# Fitting a nanobody to the strands and loops of Enr8_19100

This site on Enr8_19100, a UPF0235 protein from Planctomycetia, poses a mixed chemical problem. Its strands and loops set hydrophobic side chains close to polar and charged groups, so a binder has to cover the former without leaving the latter short of partners. All structures and binding outcomes here are computed by a structure prediction model rather than measured.

Target sequence: MIDLQPHDHGVLLPVRALPGAKKNELRGEQEGALKVSVTAAPEDGKANKAIVQLLSKQLKLRKSQLEIVSGLTSRQKKVLVARIEMDELREKIAAALQTG

Starting nanobody: QVQLVESGGGLVQAGGSLRLSCAASGFISDKSWFHWYRQAPGKEREWVAAISRSTGKTHYADSVKGRFTISRDNAKNTVYLQMNSLKPEDTAVYYCNVLIPLRSGLVEEYWGQGTQVTVSA

Folding the sequences together gives this model.
Amino acid sequence: MIDLQPHDHGVLLPVRALPGAKKNELRGEQEGALKVSVTAAPEDGKANKAIVQLLSKQLKLRKSQLEIVSGLTSRQKKVLVARIEMDELREKIAAALQTG
Amino acid sequence: QVQLVESGGGLVQAGGSLRLSCAASGFISDKSWFHWYRQAPGKEREWVAAISRSTGKTHYADSVKGRFTISRDNAKNTVYLQMNSLKPEDTAVYYCNVLIPLRSGLVEEYWGQGTQVTVSA
């Protein structure tokens, strides 16, 4: 189960990043976080940018709704998803993980 | 700097009630959010309830709606979880959590050590 947290103007989504992977994909959940693999290297914010792009595409959200607000240099991150309710975000995540 | 201490856990029979407290020390900004989580033996931790420090807006997991009430006392920097109509499946360690937004736009997260709640049939 992913530990979504209510926050001002949206929902915090915990992410466990897997940079330098073979492909960009959502990898399921682990320890309350959404596992996200990206091919980009971890340096200079490249993985962070790739994570936001992947989440936008896979969860069908605008990039402007997404911002990494915790763990900029850590594999354990929190992404603020603006202007969404917890139930809606949980449904989008479930749908994205089922199409794999 | 920020420390959270939970209390109020214990053993209670099904149908009973408990009130948990989470006392926070250190600097807690008005825009902070307090959360309760719980973790049952052999299961993953799950979110239970949240309250905004500034507005008092609340959110609840479906499994506890109508039975649990989160509340706050900002003067004491304390958050409560009133748990009514308790069921054996509510048995868990309950954790307090606070999210503190910084001026940079980032958030800091702090956890308490937890308090055990046991509901017997």

Numbering runs sequentially along each chain, not by an antibody scheme. Target residues are always marked as such, and all others belong to the nanobody, whose binding loops are CDR1, CDR2 and CDR3. Each trial edits the working design, the best so far, which is initially the starting nanobody.

## L99M, L106Q and E109D

What do these CDR3 edits do together?

Predicted affinity decreases, and they are dropped. Beforehand, Leu99 rests against target Gln5, Leu106 covers target Val69 and Leu72, and Glu109 forms a salt bridge with target Lys78. The variant has no reliable placement, but glutamine may suit the hydrophobic patch poorly, and aspartate has less reach than glutamate.

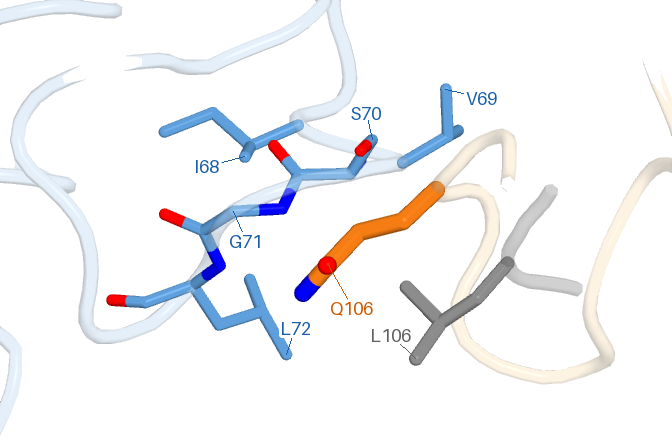
L106Q is overlaid on the earlier pose near target Val69 and Leu72, with the old side chain gray, the new one orange and target residues blue. The close-ups each come from a single predicted structure, whose polar contacts are dashed; the description keeps to bonds found in a majority of the models.

## L99E and G105L

How does CDR3 respond to an added charge and extra bulk?

Computed binding goes down, so neither edit stays. Glutamate replaces the leucine lying against target Gln5, and leucine replaces a glycine that grazes target Val69. Burying a charge or restricting the loop could be costly, though the new contacts are uncertain.

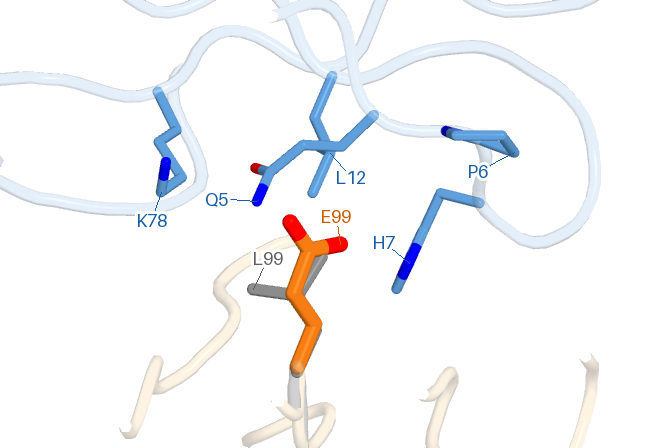
L99E is overlaid on the earlier pose near target Gln5 and Lys78.

## D30S and E109D

What if CDR1 loses an acid and CDR3 has one shortened?

The pair is predicted to weaken binding and is discarded. Asp30 has no regular target partner, whereas Glu109 pairs with target Lys78. A strained salt bridge is plausible, but the variant cannot be placed reliably, and D30S may contribute.

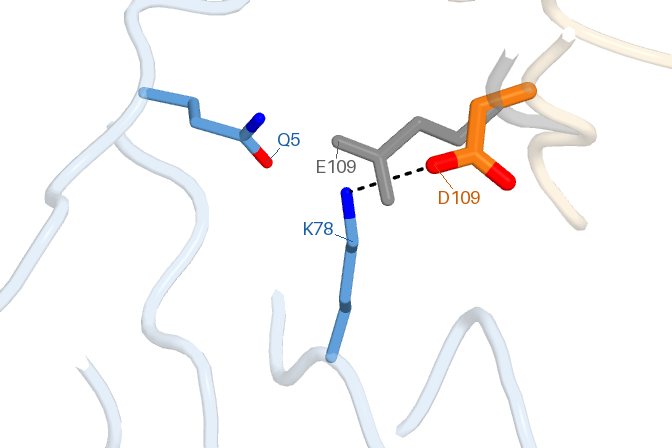
E109D is shown with target Gln5 and Lys78.

## N97R and L106G

What follows when one CDR3 side chain grows and another disappears?

The variant comes out behind in the prediction and is set aside. Asn97 only brushes target Gln5, and a long, charged arginine may crowd that spot. Glycine removes the side chain covering target Val69 and Leu72. No dependable complex emerges to check either explanation.

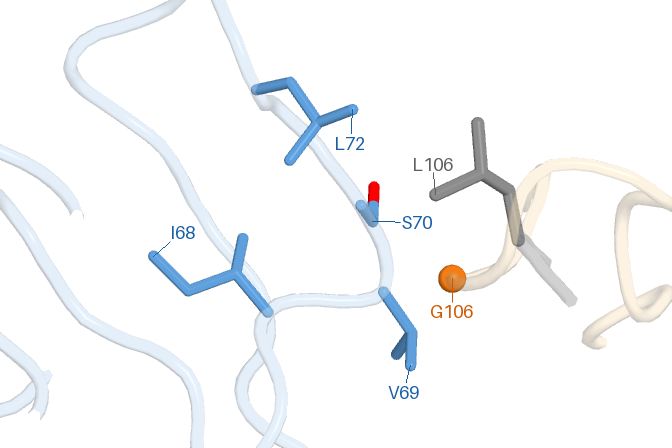
L106G is overlaid on the earlier pose near target Val69 and Leu72.

## N97L, G105V and E109K

How do hydrophobic additions and a charge reversal in CDR3 fare?

This is expected to be a weaker binder, so the starting design remains. Asn97 and Gly105 only skim target Gln5 and Val69, respectively. Lys109 puts a positive charge where glutamate attracted target Lys78, which suggests repulsion, although the variant's position is unresolved.

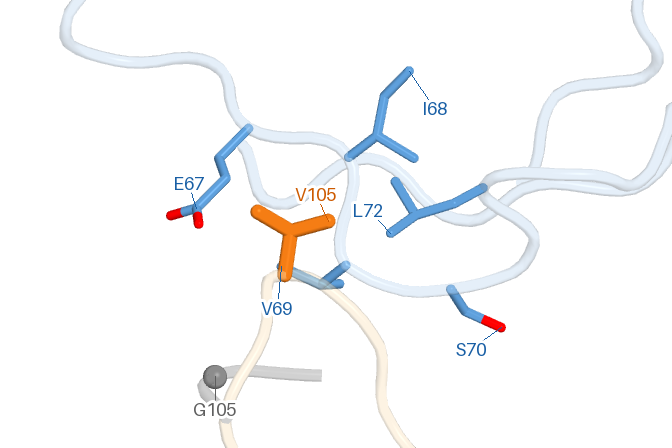
G105V is overlaid on the earlier pose near target Glu67 and Val69.

## A50R, L99N and L106Y

What happens with arginine in CDR2, and asparagine and tyrosine in CDR3?

Predicted affinity increases greatly, and this becomes the working design. Arg50 keeps alanine's contact with target Pro6 and adds a hydrogen bond to the backbone of target Leu4. Where leucine simply lay against target Gln5, the Asn99 amide hydrogen-bonds to target Gln5 and Lys78. Tyr106 still covers target Val69 and Leu72 and extends to target Ser70.

Elsewhere, Lys31 gains a salt bridge with target Asp8, and framework Tyr37 a hydrogen bond to target Asp3. Trp33 lets go of target His7 and Asp8, and His59 leaves target Pro6. Better polar pairing and broader packing probably outweigh these losses, but no single edit can be credited.

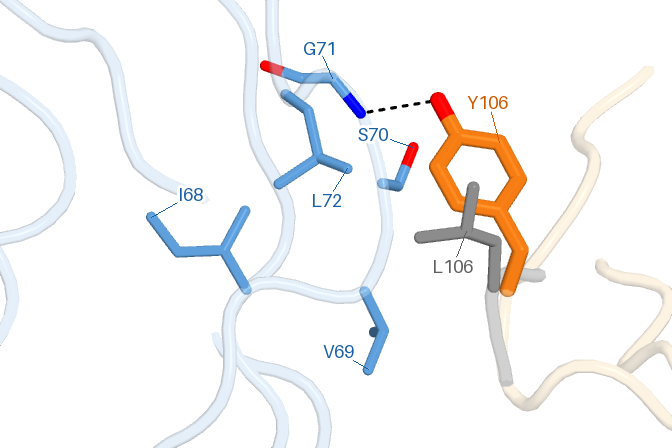
L106Y is shown with target Val69, Ser70 and Leu72.

## R50Y and Y106I

What if CDR2 gains a ring while CDR3 gives one up?

Computed binding goes down sharply, and both edits are rejected. The variant has no trustworthy placement. Tyrosine lacks the charged, flexible arm that Arg50 extends to target Leu4, and isoleucine offers target Val69 and Leu72 less surface. Either difference could matter.

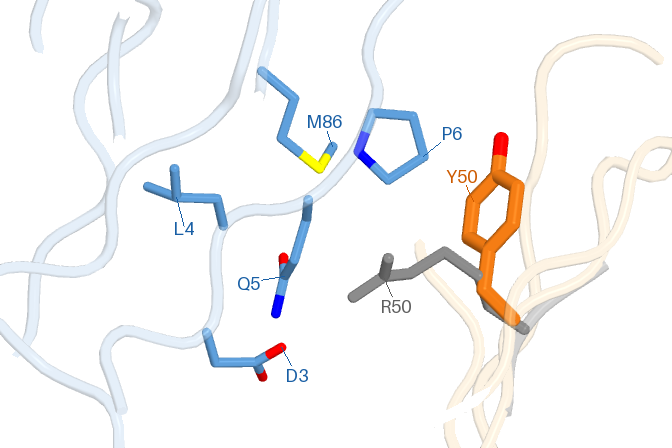
R50Y is overlaid on the earlier pose near target Asp3, Leu4 and Pro6.

## R50H, N99I and G105A

How does histidine in CDR2 combine with a more hydrophobic CDR3?

It comes out far behind in the prediction, leaving the working design unchanged. His50 still meets target Pro6 and Ile99 meets target Gln5 and Lys78, but both positions lose their hydrogen bonds. Ala105 merely grazes target Glu67 and Val69. Packing seems a poor substitute for polar pairing here.

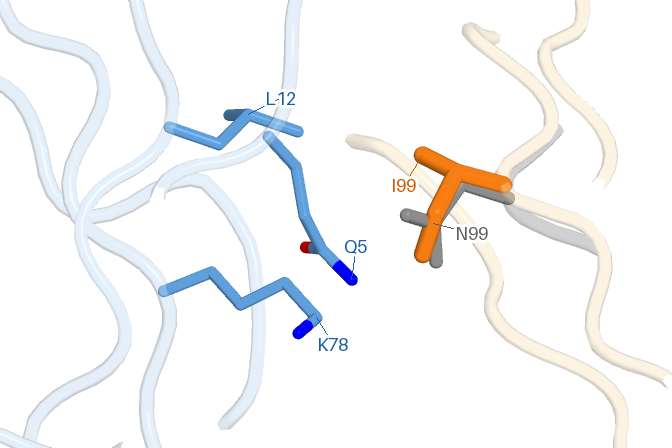
N99I is shown with target Gln5, Leu12 and Lys78.

## P101I and S104N

What comes of replacing a proline and a serine in CDR3?

The edits are predicted to strengthen binding, and both are carried forward. Ile101 settles against target His7, which proline hardly reached, and the Gly105 backbone gains a hydrogen bond to that histidine. Val107 loses its packing against target Val69. Asn104, like serine, has no lasting target contact, though it could help shape the loop.

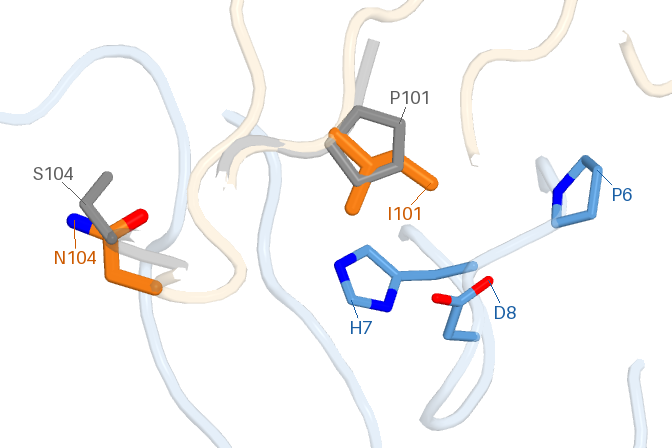
P101I and S104N are shown with target Pro6, His7 and Asp8.

## K31R and V107H

What do larger side chains in CDR1 and CDR3 bring?

Predicted affinity decreases steeply, and neither is kept. In the working design, Lys31 pairs with target Asp8, while Val107 rests on target Leu12 and hydrogen-bonds through its backbone to target Val69 and Ser70. Arginine preserves the charge, so a poorly fitting histidine is a reasonable suspect, but no reliable geometry confirms it.

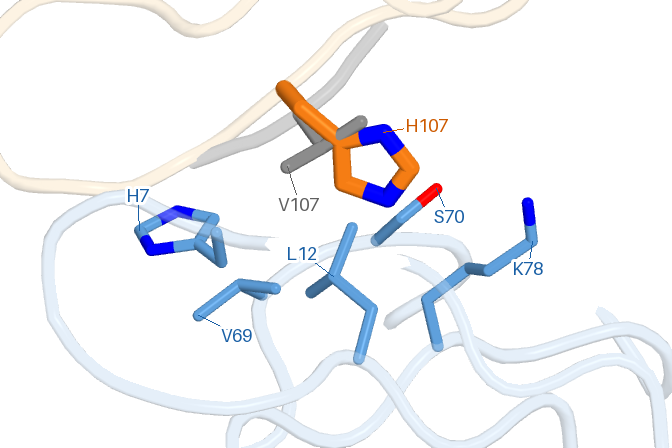
V107H is shown with target Leu12, Val69 and Ser70.

## Y106I and V107T

How do isoleucine and threonine fare side by side in CDR3?

The result is expected to be a much weaker binder and is dropped. Isoleucine removes the ring over target Val69 and Leu72. Threonine keeps valine's shape but introduces a hydroxyl where valine met target Leu12. With the new contacts unresolved, poorer hydrophobic packing is only an inference.

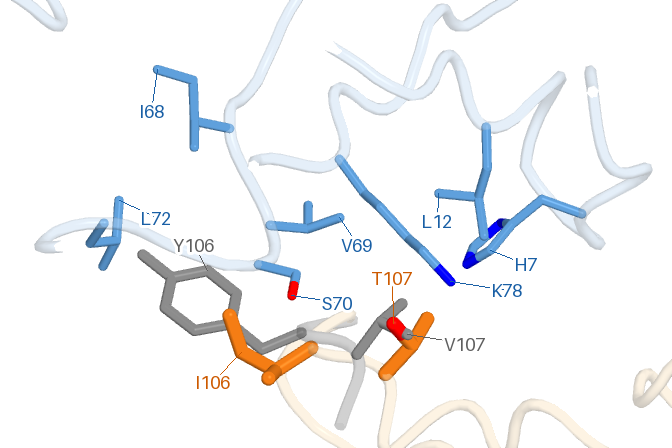
V107T and Y106I are shown with target Leu12, Val69 and Leu72.

## I101V, G105S and Y106N

What if CDR3 becomes less hydrophobic?

Computed binding goes down a long way, so the working design stands. Valine shortens the side chain against target His7, serine may bend the backbone bonded to that histidine, and asparagine replaces the ring over target Val69 and Leu72. Any could contribute, and the variant finds no convincing position.

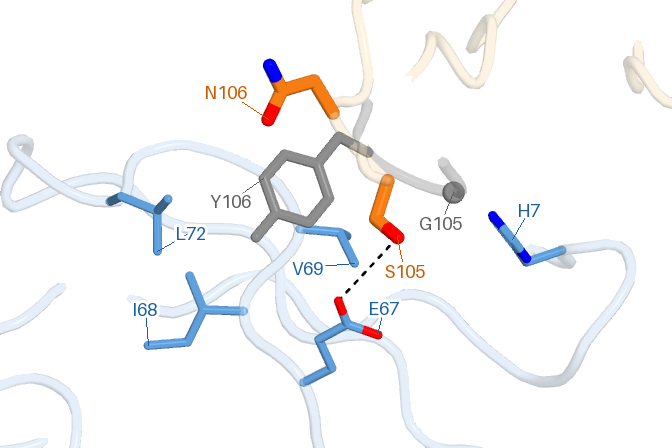
G105S and Y106N are shown with target His7, Val69 and Leu72.

## I101V and V107I

What happens when isoleucine and valine trade places in CDR3?

The swap is predicted to weaken binding greatly and is discarded. Val101 scarcely reaches target His7, and Gly105 loses its hydrogen bond there. Ile107 packs against target Leu12 and Val69 and keeps the backbone pairing with the latter, but not the bond to target Ser70. A looser hold on the histidine may explain much of the drop.

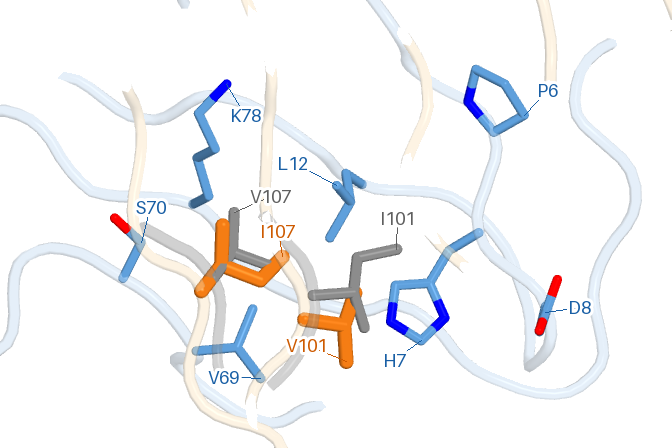
V107I and I101V are shown with target His7, Leu12 and Val69.

## R50A, I101P and Y106L

What if these CDR2 and CDR3 positions return to their starting residues?

Predicted affinity decreases sharply, and the reversions are not adopted. They remove the arginine that reaches target Leu4, the isoleucine against target His7 and the ring over target Val69 and Leu72. The complex is too uncertain to apportion the loss.

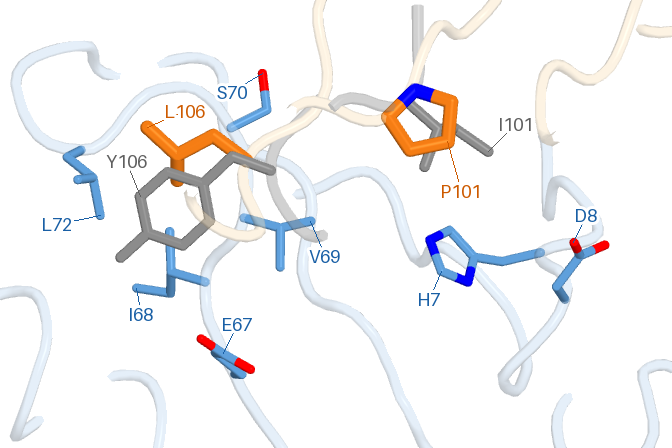
Y106L and I101P are shown with target His7, Val69 and Leu72.

## K31S and Y106W

How does a smaller CDR1 side chain combine with a larger CDR3 ring?

The pair falls far behind in the prediction and is set aside. Serine cannot reproduce the Lys31 salt bridge with target Asp8, and tryptophan may be too bulky beside target Val69 and Leu72. Without a dependable placement, both explanations remain tentative.

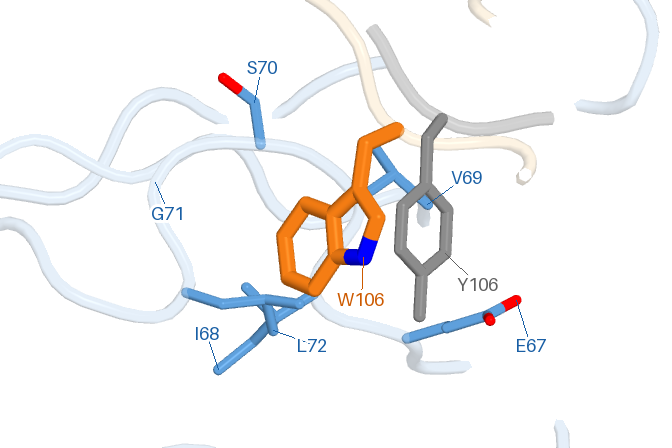
Y106W is overlaid on the earlier pose near target Val69 and Leu72.

## H35L and Y106F

What does removing polar groups from CDR1 and CDR3 do?

Computed binding goes down heavily, and neither edit stays. Leu35 only brushes target Gln5, where histidine packed, while Phe106 retains tyrosine's contacts with target Val69 and Leu72. These modest contact changes do not explain so large a loss.

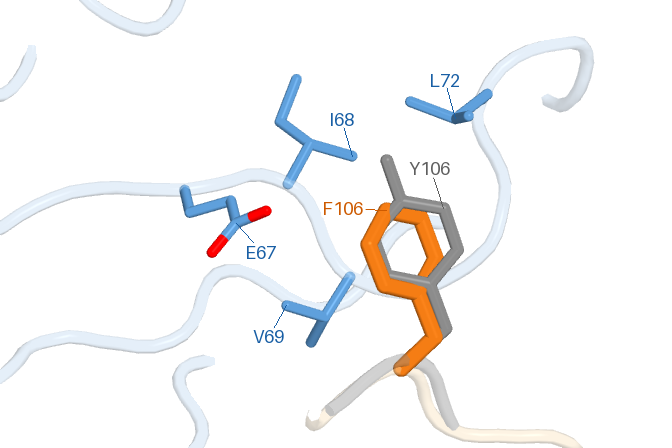
Y106F is shown with target Val69 and Leu72.

## S32A and H35N

What follows from trimming these CDR1 side chains?

Predicted affinity increases, and both edits join the working design. Position 32 has no steady target partner before or after, and Asn35 gives up histidine's contact with target Gln5. The contacts do not account for the gain.

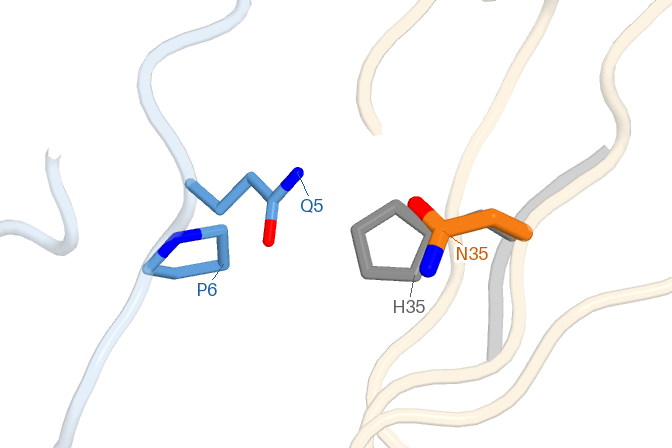
H35N is shown with target Gln5 and Pro6.

## A50R, L99N, L106Y, P101I, S104N, S32A and H35N together

Which design is best overall?

The one carrying these edits comes out far ahead of the start in the prediction, with a confidently modelled interface.

Final sequence: QVQLVESGGGLVQAGGSLRLSCAASGFISDKAWFNWYRQAPGKEREWVARISRSTGKTHYADSVKGRFTISRDNAKNTVYLQMNSLKPEDTAVYYCNVNIILRNGYVEEYWGQGTQVTVSA

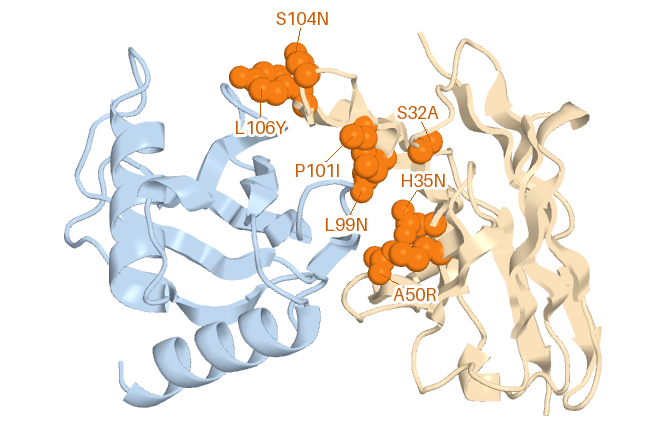
The whole final complex shows the target in pale blue and the nanobody in pale orange, with side chains that differ from the start as orange spheres.

What does this target want from a binder?

The predictions favor polar partners for the target's N-terminal stretch. In the final complex, Lys31 forms a salt bridge with target Asp8, and Arg50 now forms one with target Asp3. Tyr37 hydrogen-bonds to target Asp3 and Gln5, and Asn99 to target Gln5, while Trp33 lies against target Pro6. Nearby, Glu109 supplies a long acidic side chain for target Lys78.

In CDR3, they favor closely fitted shapes: isoleucine at 101 and a glycine backbone at 105 against target His7, tyrosine at 106 over target Val69 and Leu72, and valine at 107 on target Leu12, its backbone paired with target Val69.

They disfavor variants that remove the charges at 31 or 50, shorten or reverse the acid at 109, shrink Ile101, or replace Gly105, Tyr106 or Val107, even conservatively. Every trial combines edits, so these preferences are inferred from combinations rather than established one residue at a time.